Researcher: The binder covers a surface made of a helix, neighbouring strand residues and loops on a polymerase nucleotidyl transferase domain-containing protein from Verrucomicrobiota.

The target sequence is MKARRLIREDTLRDPRYPAHKIADQLLPYLRVLVEQFQPHRVILFGSYAYGQPNRDSDVDLLIIKELRQSPLKEAIAIRQAWWPVRKVSASLPFDLLVIDEAGHRERLEHAAGFYDRAVSEGLTLA

The starting design, a 63-residue minibinder, is MKFLEKEIQNLLDYVENGNTEISYTKEEVETLIEIFSAEAKSSSNYEKLMELIDKVKEALKKQ

Backbone model:
Amino acid sequence: MKARRLIREDTLRDPRYPAHKIADQLLPYLRVLVEQFQPHRVILFGSYAYGQPNRDSDVDLLIIKELRQSPLKEAIAIRQAWWPVRKVSASLPFDLLVIDEAGHRERLEHAAGFYDRAVSEGLTLA
Amino acid sequence: MKFLEKEIQNLLDYVENGNTEISYTKEEVETLIEIFSAEAKSSSNYEKLMELIDKVKEALKKQ
Repeated sequence: MKARRLIREDTLRDPRYPAHKIADQLLPYLRVLVEQFQPHRVILFGSYAYGQPNRDSDVDLLIIKELRQSPLKEAIAIRQAWWPVRKVSASLPFDLLVIDEAGHRERLEHAAGFYDRAVSEGLTLA
Repeated sequence: MKFLEKEIQNLLDYVENGNTEISYTKEEVETLIEIFSAEAKSSSNYEKLMELIDKVKEALKKQ
């Protein structure tokens, strides 16, 4: 399938998941992310996926994509691309973890706790 | 884990020391101050994040 991968809007809007409460605010950010960065997978994890978010809760995204620069620089590039969205839409507090497929595999082999849960219980949104 | 704080700390390290694994252009630093400030205002960790951002601003003045 071409890089215009569909955002899994039905998953995002499913009232079983806390994320449905911010679906309209989150979609514009996801569209930019998918269109400009062509990620292999975007997973929402943390309180909006399987917890009890409050008004101060972060939107936690795991973004698996080909890295063209360090993971930290990739996260910054995504925030830069989102800047126009923040000016015309709701402001959301994102926390971003960007890795490639090799890093994903390594974390599954060696990590426990938050990462394993993010992958197994998180919402795949793209 | 609070990944945003790590991003801001990396920017601070670069502006203060110059020799980090990650480098930034002057335009990126200026834009990131605005972006991080907006992100921090939405965060429960606002005070800590703004403290770091203020340090970036102060370090930039010394250049």

Modeller: Its two helices lie against that surface. All structures and outcomes here are model predictions, so experiments might show something different. Every residue we name below position 50 is the binder's, and every one above is the target's.

Researcher: The first step combines K2M and F36K. Lys2 grazes Asp95, while Phe36 rests on Ile76 and Arg79. True or false: the pair would cost the binder some binding.

Modeller: True, the predicted loss is large, and no reliable bound arrangement emerges. Lys36 would put a positive charge beside Arg79 in place of an aromatic ring, which may hurt, but the two substitutions aren't separated. The starting design remains the current lead.

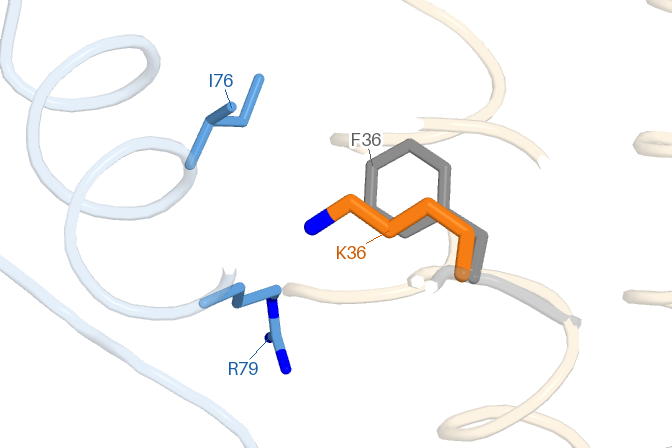
F36K is overlaid on the earlier pose near Ile76 and Arg79, with the old side chain gray, the new one orange and target residues blue. In every panel, a dashed line is a polar contact in that particular model; the text follows the consensus of the predictions, so the two can differ.

Researcher: Phe3, in the first helix, lies against Asp95, Leu96, Leu97 and Phe114, with a backbone hydrogen bond to Asp95. Could you help me understand how F3S affects recognition?

Modeller: Predicted recognition improves, and F3S enters the current lead. Ser3 keeps that backbone bond and adds hydrogen bonds to Arg79, Asp95 and the Leu96 backbone, although Leu4 loses its own bond to Asp95. A small hydroxyl apparently suits this polar spot better than a bulky ring.

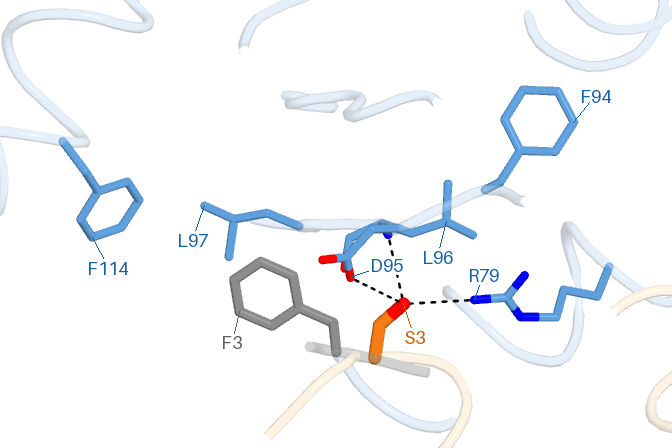
F3S is shown with Arg79, Asp95, Leu96, Leu97 and Phe114.

Researcher: Ile22, in the connecting loop, touches Leu72 and Lys73, and Ser42, in the second helix, touches Pro93. Is binding lost with I22L plus S42V?

Modeller: No, the model predicts a gain, and both are carried forward. Leu22 keeps the same partners, while Val42 reaches Ser91 and Leu92 as well as Pro93. The extra nonpolar contact could explain it, though neither substitution appears alone.

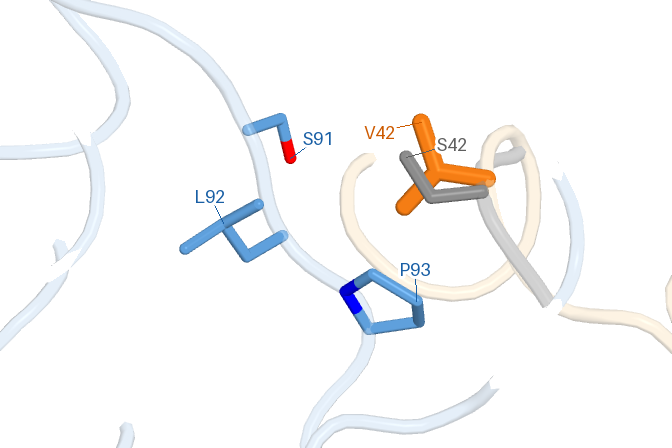
S42V is shown with Ser91, Leu92 and Pro93.

Researcher: Lys2 now lies against Asp58 and Asp95, forming a salt bridge with Asp58. Will the target be bound less tightly after K2F?

Modeller: Yes, far less tightly in the prediction. Phe2 touches Pro71 instead. An uncharged ring cannot pair with aspartate, which probably removes an anchor for the binder's N-terminus.

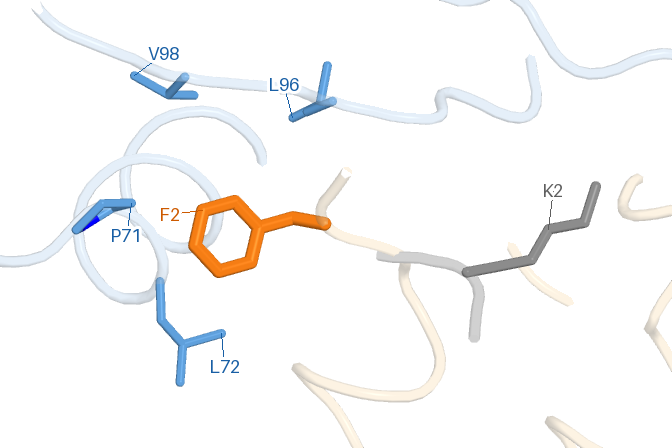
K2F is shown near Pro71, Leu72 and Leu96, with the old binder overlaid on the new pose.

Researcher: Ser3 hydrogen-bonds to Arg79, Asp95 and the Leu96 backbone. Which direction does affinity move with S3N?

Modeller: Downward, by the model's estimate. Asn3 keeps the bonds involving backbone atoms but loses serine's side-chain bonds to Arg79 and Asp95. Being polar seems insufficient, perhaps because the longer amide fits this geometry poorly.

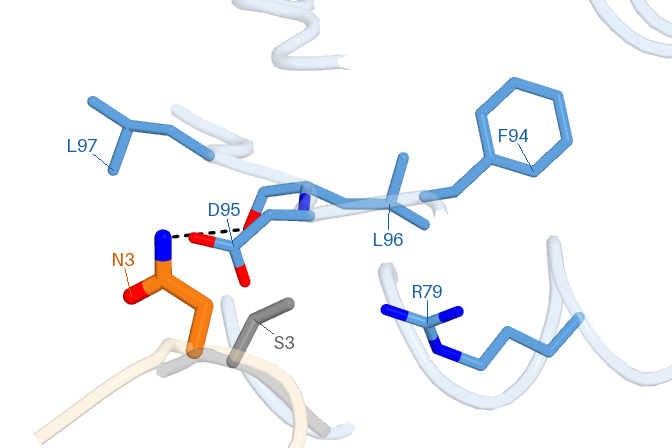
S3N is shown with Arg79, Asp95 and Leu96.

Researcher: Take K2F with L22F, replacing the lysine paired with Asp58 and the leucine against Leu72 and Lys73. True or false: this would cost binding.

Modeller: True, computed binding falls sharply. Phe22 adds contact with Ile76, but Phe2 only skims Asp95 and Leu96, and the salt bridge is gone. K2F alone is already very damaging, so this says little about L22F.

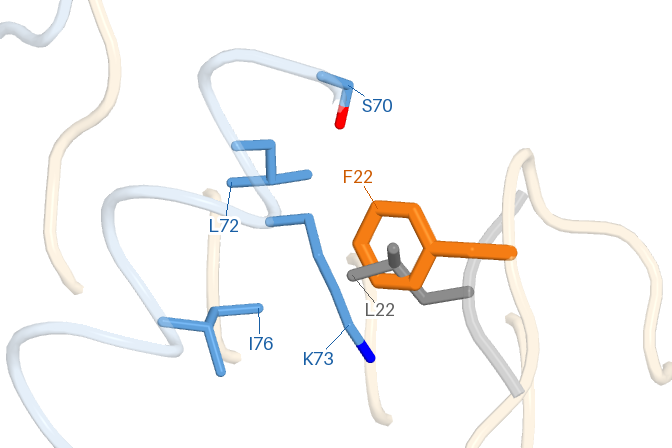
L22F is shown with Leu72, Lys73 and Ile76.

Researcher: Leu4 leans on Arg79, and Thr31 has no consistent target contact. How do L4V and T31V together affect recognition?

Modeller: It is predicted to suffer badly, with no dependable placement of the binder. Valine is shorter than leucine and less comfortable in a helix, which might weaken the contact with Arg79, but either substitution could be responsible.

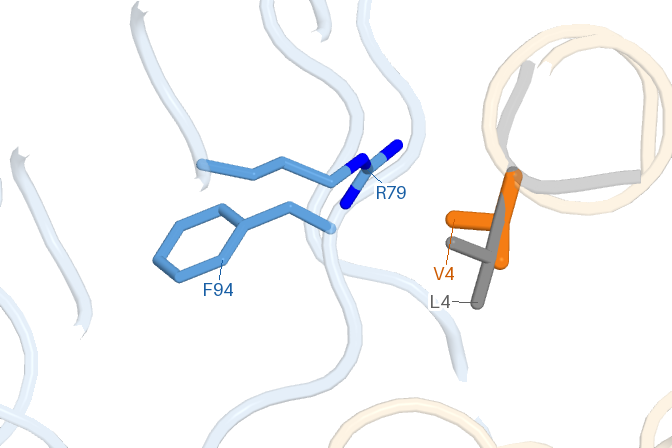
L4V is overlaid on the earlier pose near Arg79 and Phe94.

Researcher: Glu21, in the loop, only brushes Ser70. Is binding lost with E21K?

Modeller: Yes, modelled binding declines steeply. Lys21 finds no steady partner, Leu22 leaves Leu72, and Glu39 loses its hold on Pro93 and the Phe94 backbone. Reversing the charge near the target's Lys73 may be unfavorable, though the contacts at position 21 don't explain so large an effect.

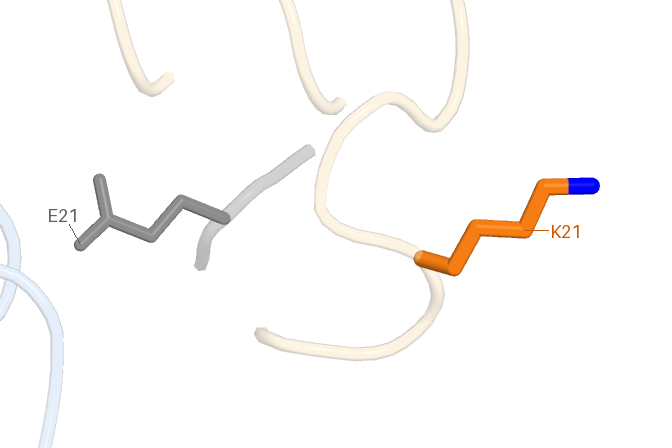
E21K is shown with the old binder overlaid on the new pose and no target residue close enough to draw.

Researcher: Will the target be bound less tightly after L4D and E21W, which replace the leucine against Arg79 and the glutamate skimming Ser70?

Modeller: Yes, much less tightly according to the model, which cannot place the binder with confidence. Aspartate might pair with arginine in principle, but it gives up leucine's nonpolar surface, while tryptophan adds bulk and removes a charge. Their effects can't be disentangled.

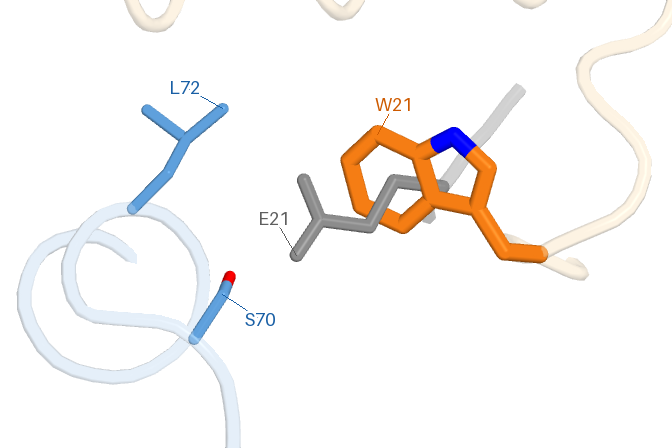
E21W is overlaid on the earlier pose near Ser70 and Leu72.

Researcher: Tyr24, also in the loop, now just grazes Ile76, and Thr31 has no regular partner. Which way does affinity move with Y24Q and T31S?

Modeller: Far downward in the prediction, and no trustworthy complex forms. Such sparse contacts don't account for that. One or both residues may help support the binder's own shape.

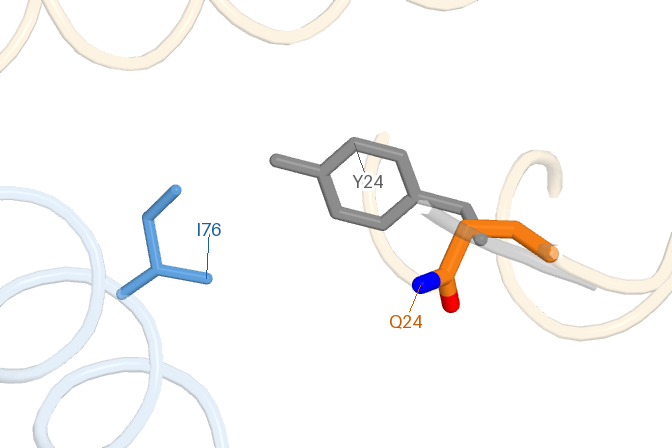
Y24Q is overlaid on the earlier pose near Ile76.

Researcher: True or false: Y24L alone, replacing that tyrosine at the edge of Ile76, would cost binding.

Modeller: True, a large loss is expected. Leu24 makes no lasting target contact, and the distant Glu39 lets go of Pro93 and the Phe94 backbone. That suggests tyrosine helps position the binder in a way leucine cannot.

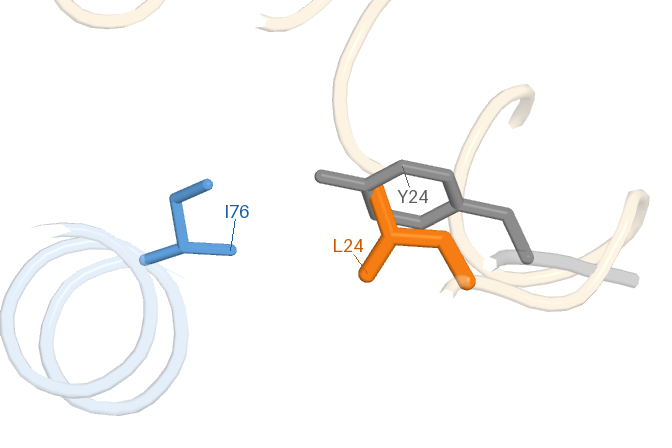
Y24L is shown with Ile76.

Researcher: Glu39, in the second helix, forms salt bridges with Arg79 and Arg86, touches Pro93 and hydrogen-bonds to the Phe94 backbone. What does E39P do to recognition?

Modeller: Predicted recognition suffers severely, leaving no credible bound arrangement. Proline has no carboxylate for the arginines and no backbone amide hydrogen to sustain the helix, so both chemistry and shape are probably compromised.

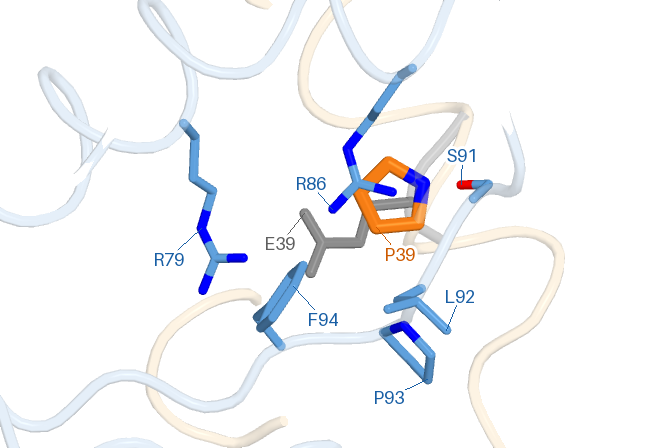
E39P is overlaid on the earlier pose near Arg79, Arg86, Pro93 and Phe94.

Researcher: Val42 sits against Ser91, Leu92 and Pro93. Is binding lost with V42N?

Modeller: Yes, computed binding drops greatly. Asn42 hydrogen-bonds to the Ser91 backbone and still touches Pro93, but loses Leu92. Nonpolar packing appears to be worth more here than an added hydrogen bond.

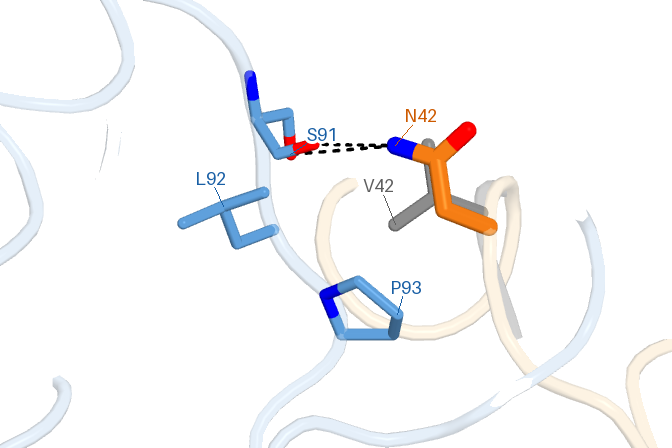
V42N is shown with Ser91, Leu92 and Pro93.

Researcher: Will the target be bound less tightly after S3M, replacing the serine bonded to Arg79, Asp95 and Leu96?

Modeller: Yes, the model expects much looser binding. Met3 lies against Asp95 and Leu96, but of the hydrogen bonds only the one from its backbone to Asp95 survives. Phenylalanine, asparagine and methionine all trail serine, suggesting a site that prefers a small hydroxyl.

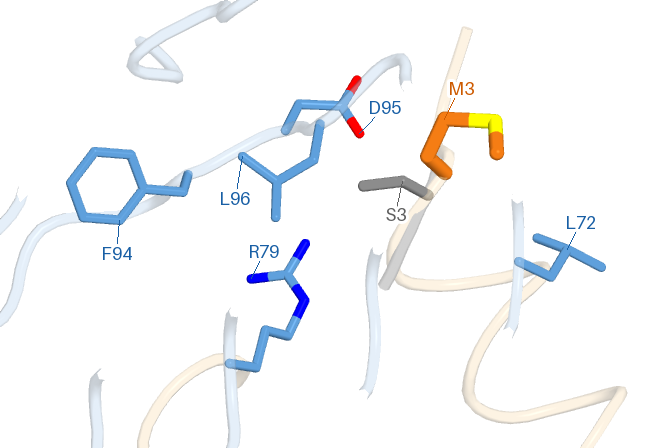
S3M is shown with Arg79, Asp95 and Leu96.

Researcher: Which direction does affinity take with Y24F and T31L, given that Tyr24 hardly reaches Ile76 and Thr31 has no stable contact?

Modeller: Predicted affinity goes down. Phe24 settles on Ile76 and Leu31 reaches Trp83, yet Glu39 loses its salt bridge with Arg86. The new packing may come at that bridge's expense. The decline is smaller than with Y24L, consistent with a useful ring at 24, though T31L clouds the comparison.

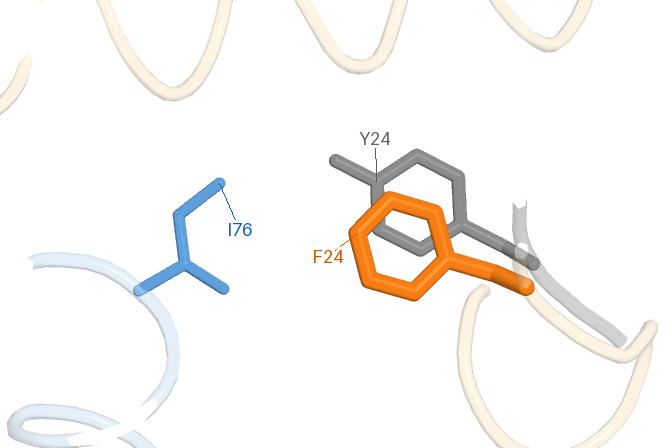
Y24F is shown with Ile76.

Researcher: Ile35, in the second helix, nestles against Arg79, Gln80 and Trp83. True or false: I35M would cost binding.

Modeller: False, it gains predicted binding and joins the current lead. Met35 has the same partners, while the Glu21 backbone gains a hydrogen bond to Lys73. Leu22 loses Leu72, and Leu32 loses Ile76. Flexible, unbranched methionine may fit better beside Trp83, though the contacts don't settle the reason.

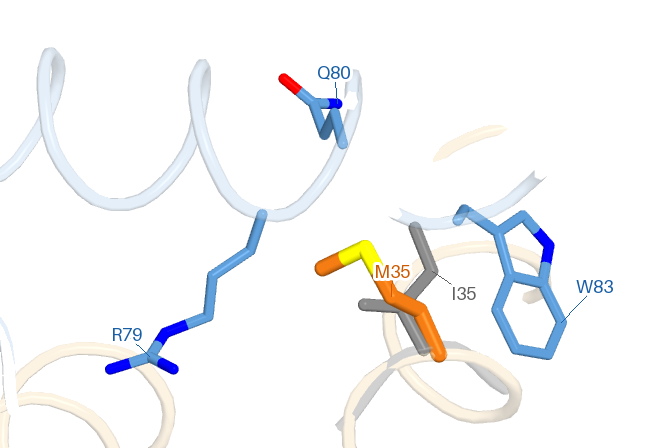
I35M is shown with Arg79, Gln80 and Trp83.

Researcher: Glu7, in the first helix, lies along Leu72, Ala75, Ile76 and Arg79 and forms a salt bridge with that arginine. Leu32 touches Gln80. How do E7D and L32I affect recognition?

Modeller: It suffers greatly in the model. Asp7 keeps the salt bridge but none of the packing, and Ile32 touches Ile76 instead of Gln80. Glutamate's length may matter alongside its charge, although L32I could share the blame.

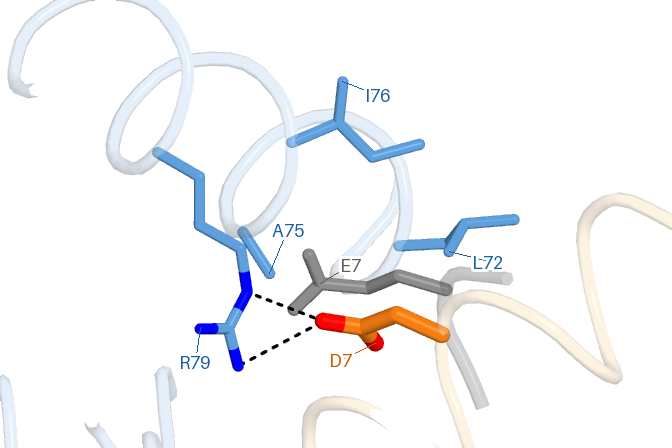
E7D is shown with Leu72, Ala75, Ile76 and Arg79.

Researcher: With Met35 in place, Lys2 still touches Asp95 and pairs with Asp58. Is binding lost with K2F in this setting?

Modeller: Yes, the predicted decline is large. Phe2 makes only glancing contact with Asp95 and Leu96, again pointing to the missing salt bridge.

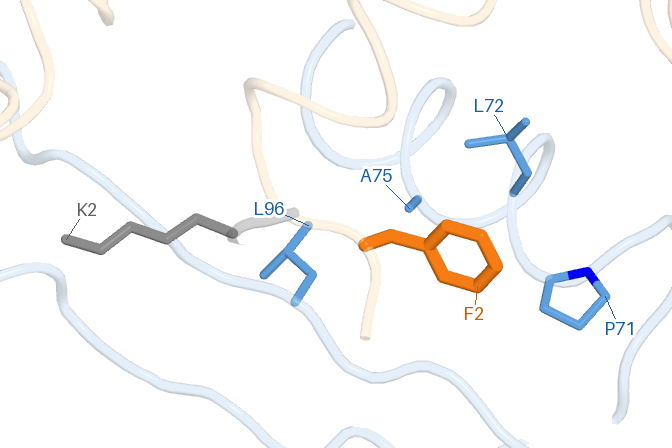
K2F is shown near Pro71, Leu72, Ala75 and Leu96, with the old binder overlaid on the new pose.

Researcher: Which design comes out best overall?

Modeller: The one carrying F3S, I22L, S42V and I35M. Its predicted binding is far better than the starting design's, and its interface is modelled with confidence.

Its sequence is MKSLEKEIQNLLDYVENGNTELSYTKEEVETLIEMFSAEAKVSSNYEKLMELIDKVKEALKKQ

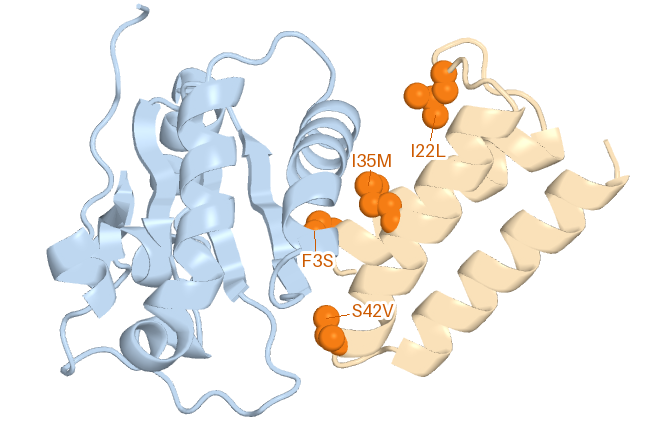
The final complex has the target in pale blue, the binder in pale orange and the side chains that differ from the start as orange spheres.

Researcher: So what does this target want from a binder?

Modeller: The predictions favor complementary charges: Lys2 for Asp58, Glu7 for Arg79, and Glu39 for both Arg79 and Arg86. They favor a small hydroxyl at position 3 to bond with Arg79 and Asp95, flexible methionine at 35 against Gln80 and Trp83, and compact, nonpolar valine at 42 against Leu92 and Pro93. Glu21 and Tyr24 seem worth keeping despite their slight contacts, as do Leu4 and Phe36, although those two, like Glu7, change only in paired substitutions.

They disfavor phenylalanine at 2, larger side chains at 3, lysine at 21, leucine at 24, proline at 39 and a polar amide at 42. Added packing also looks like a poor trade when a salt bridge is lost with it.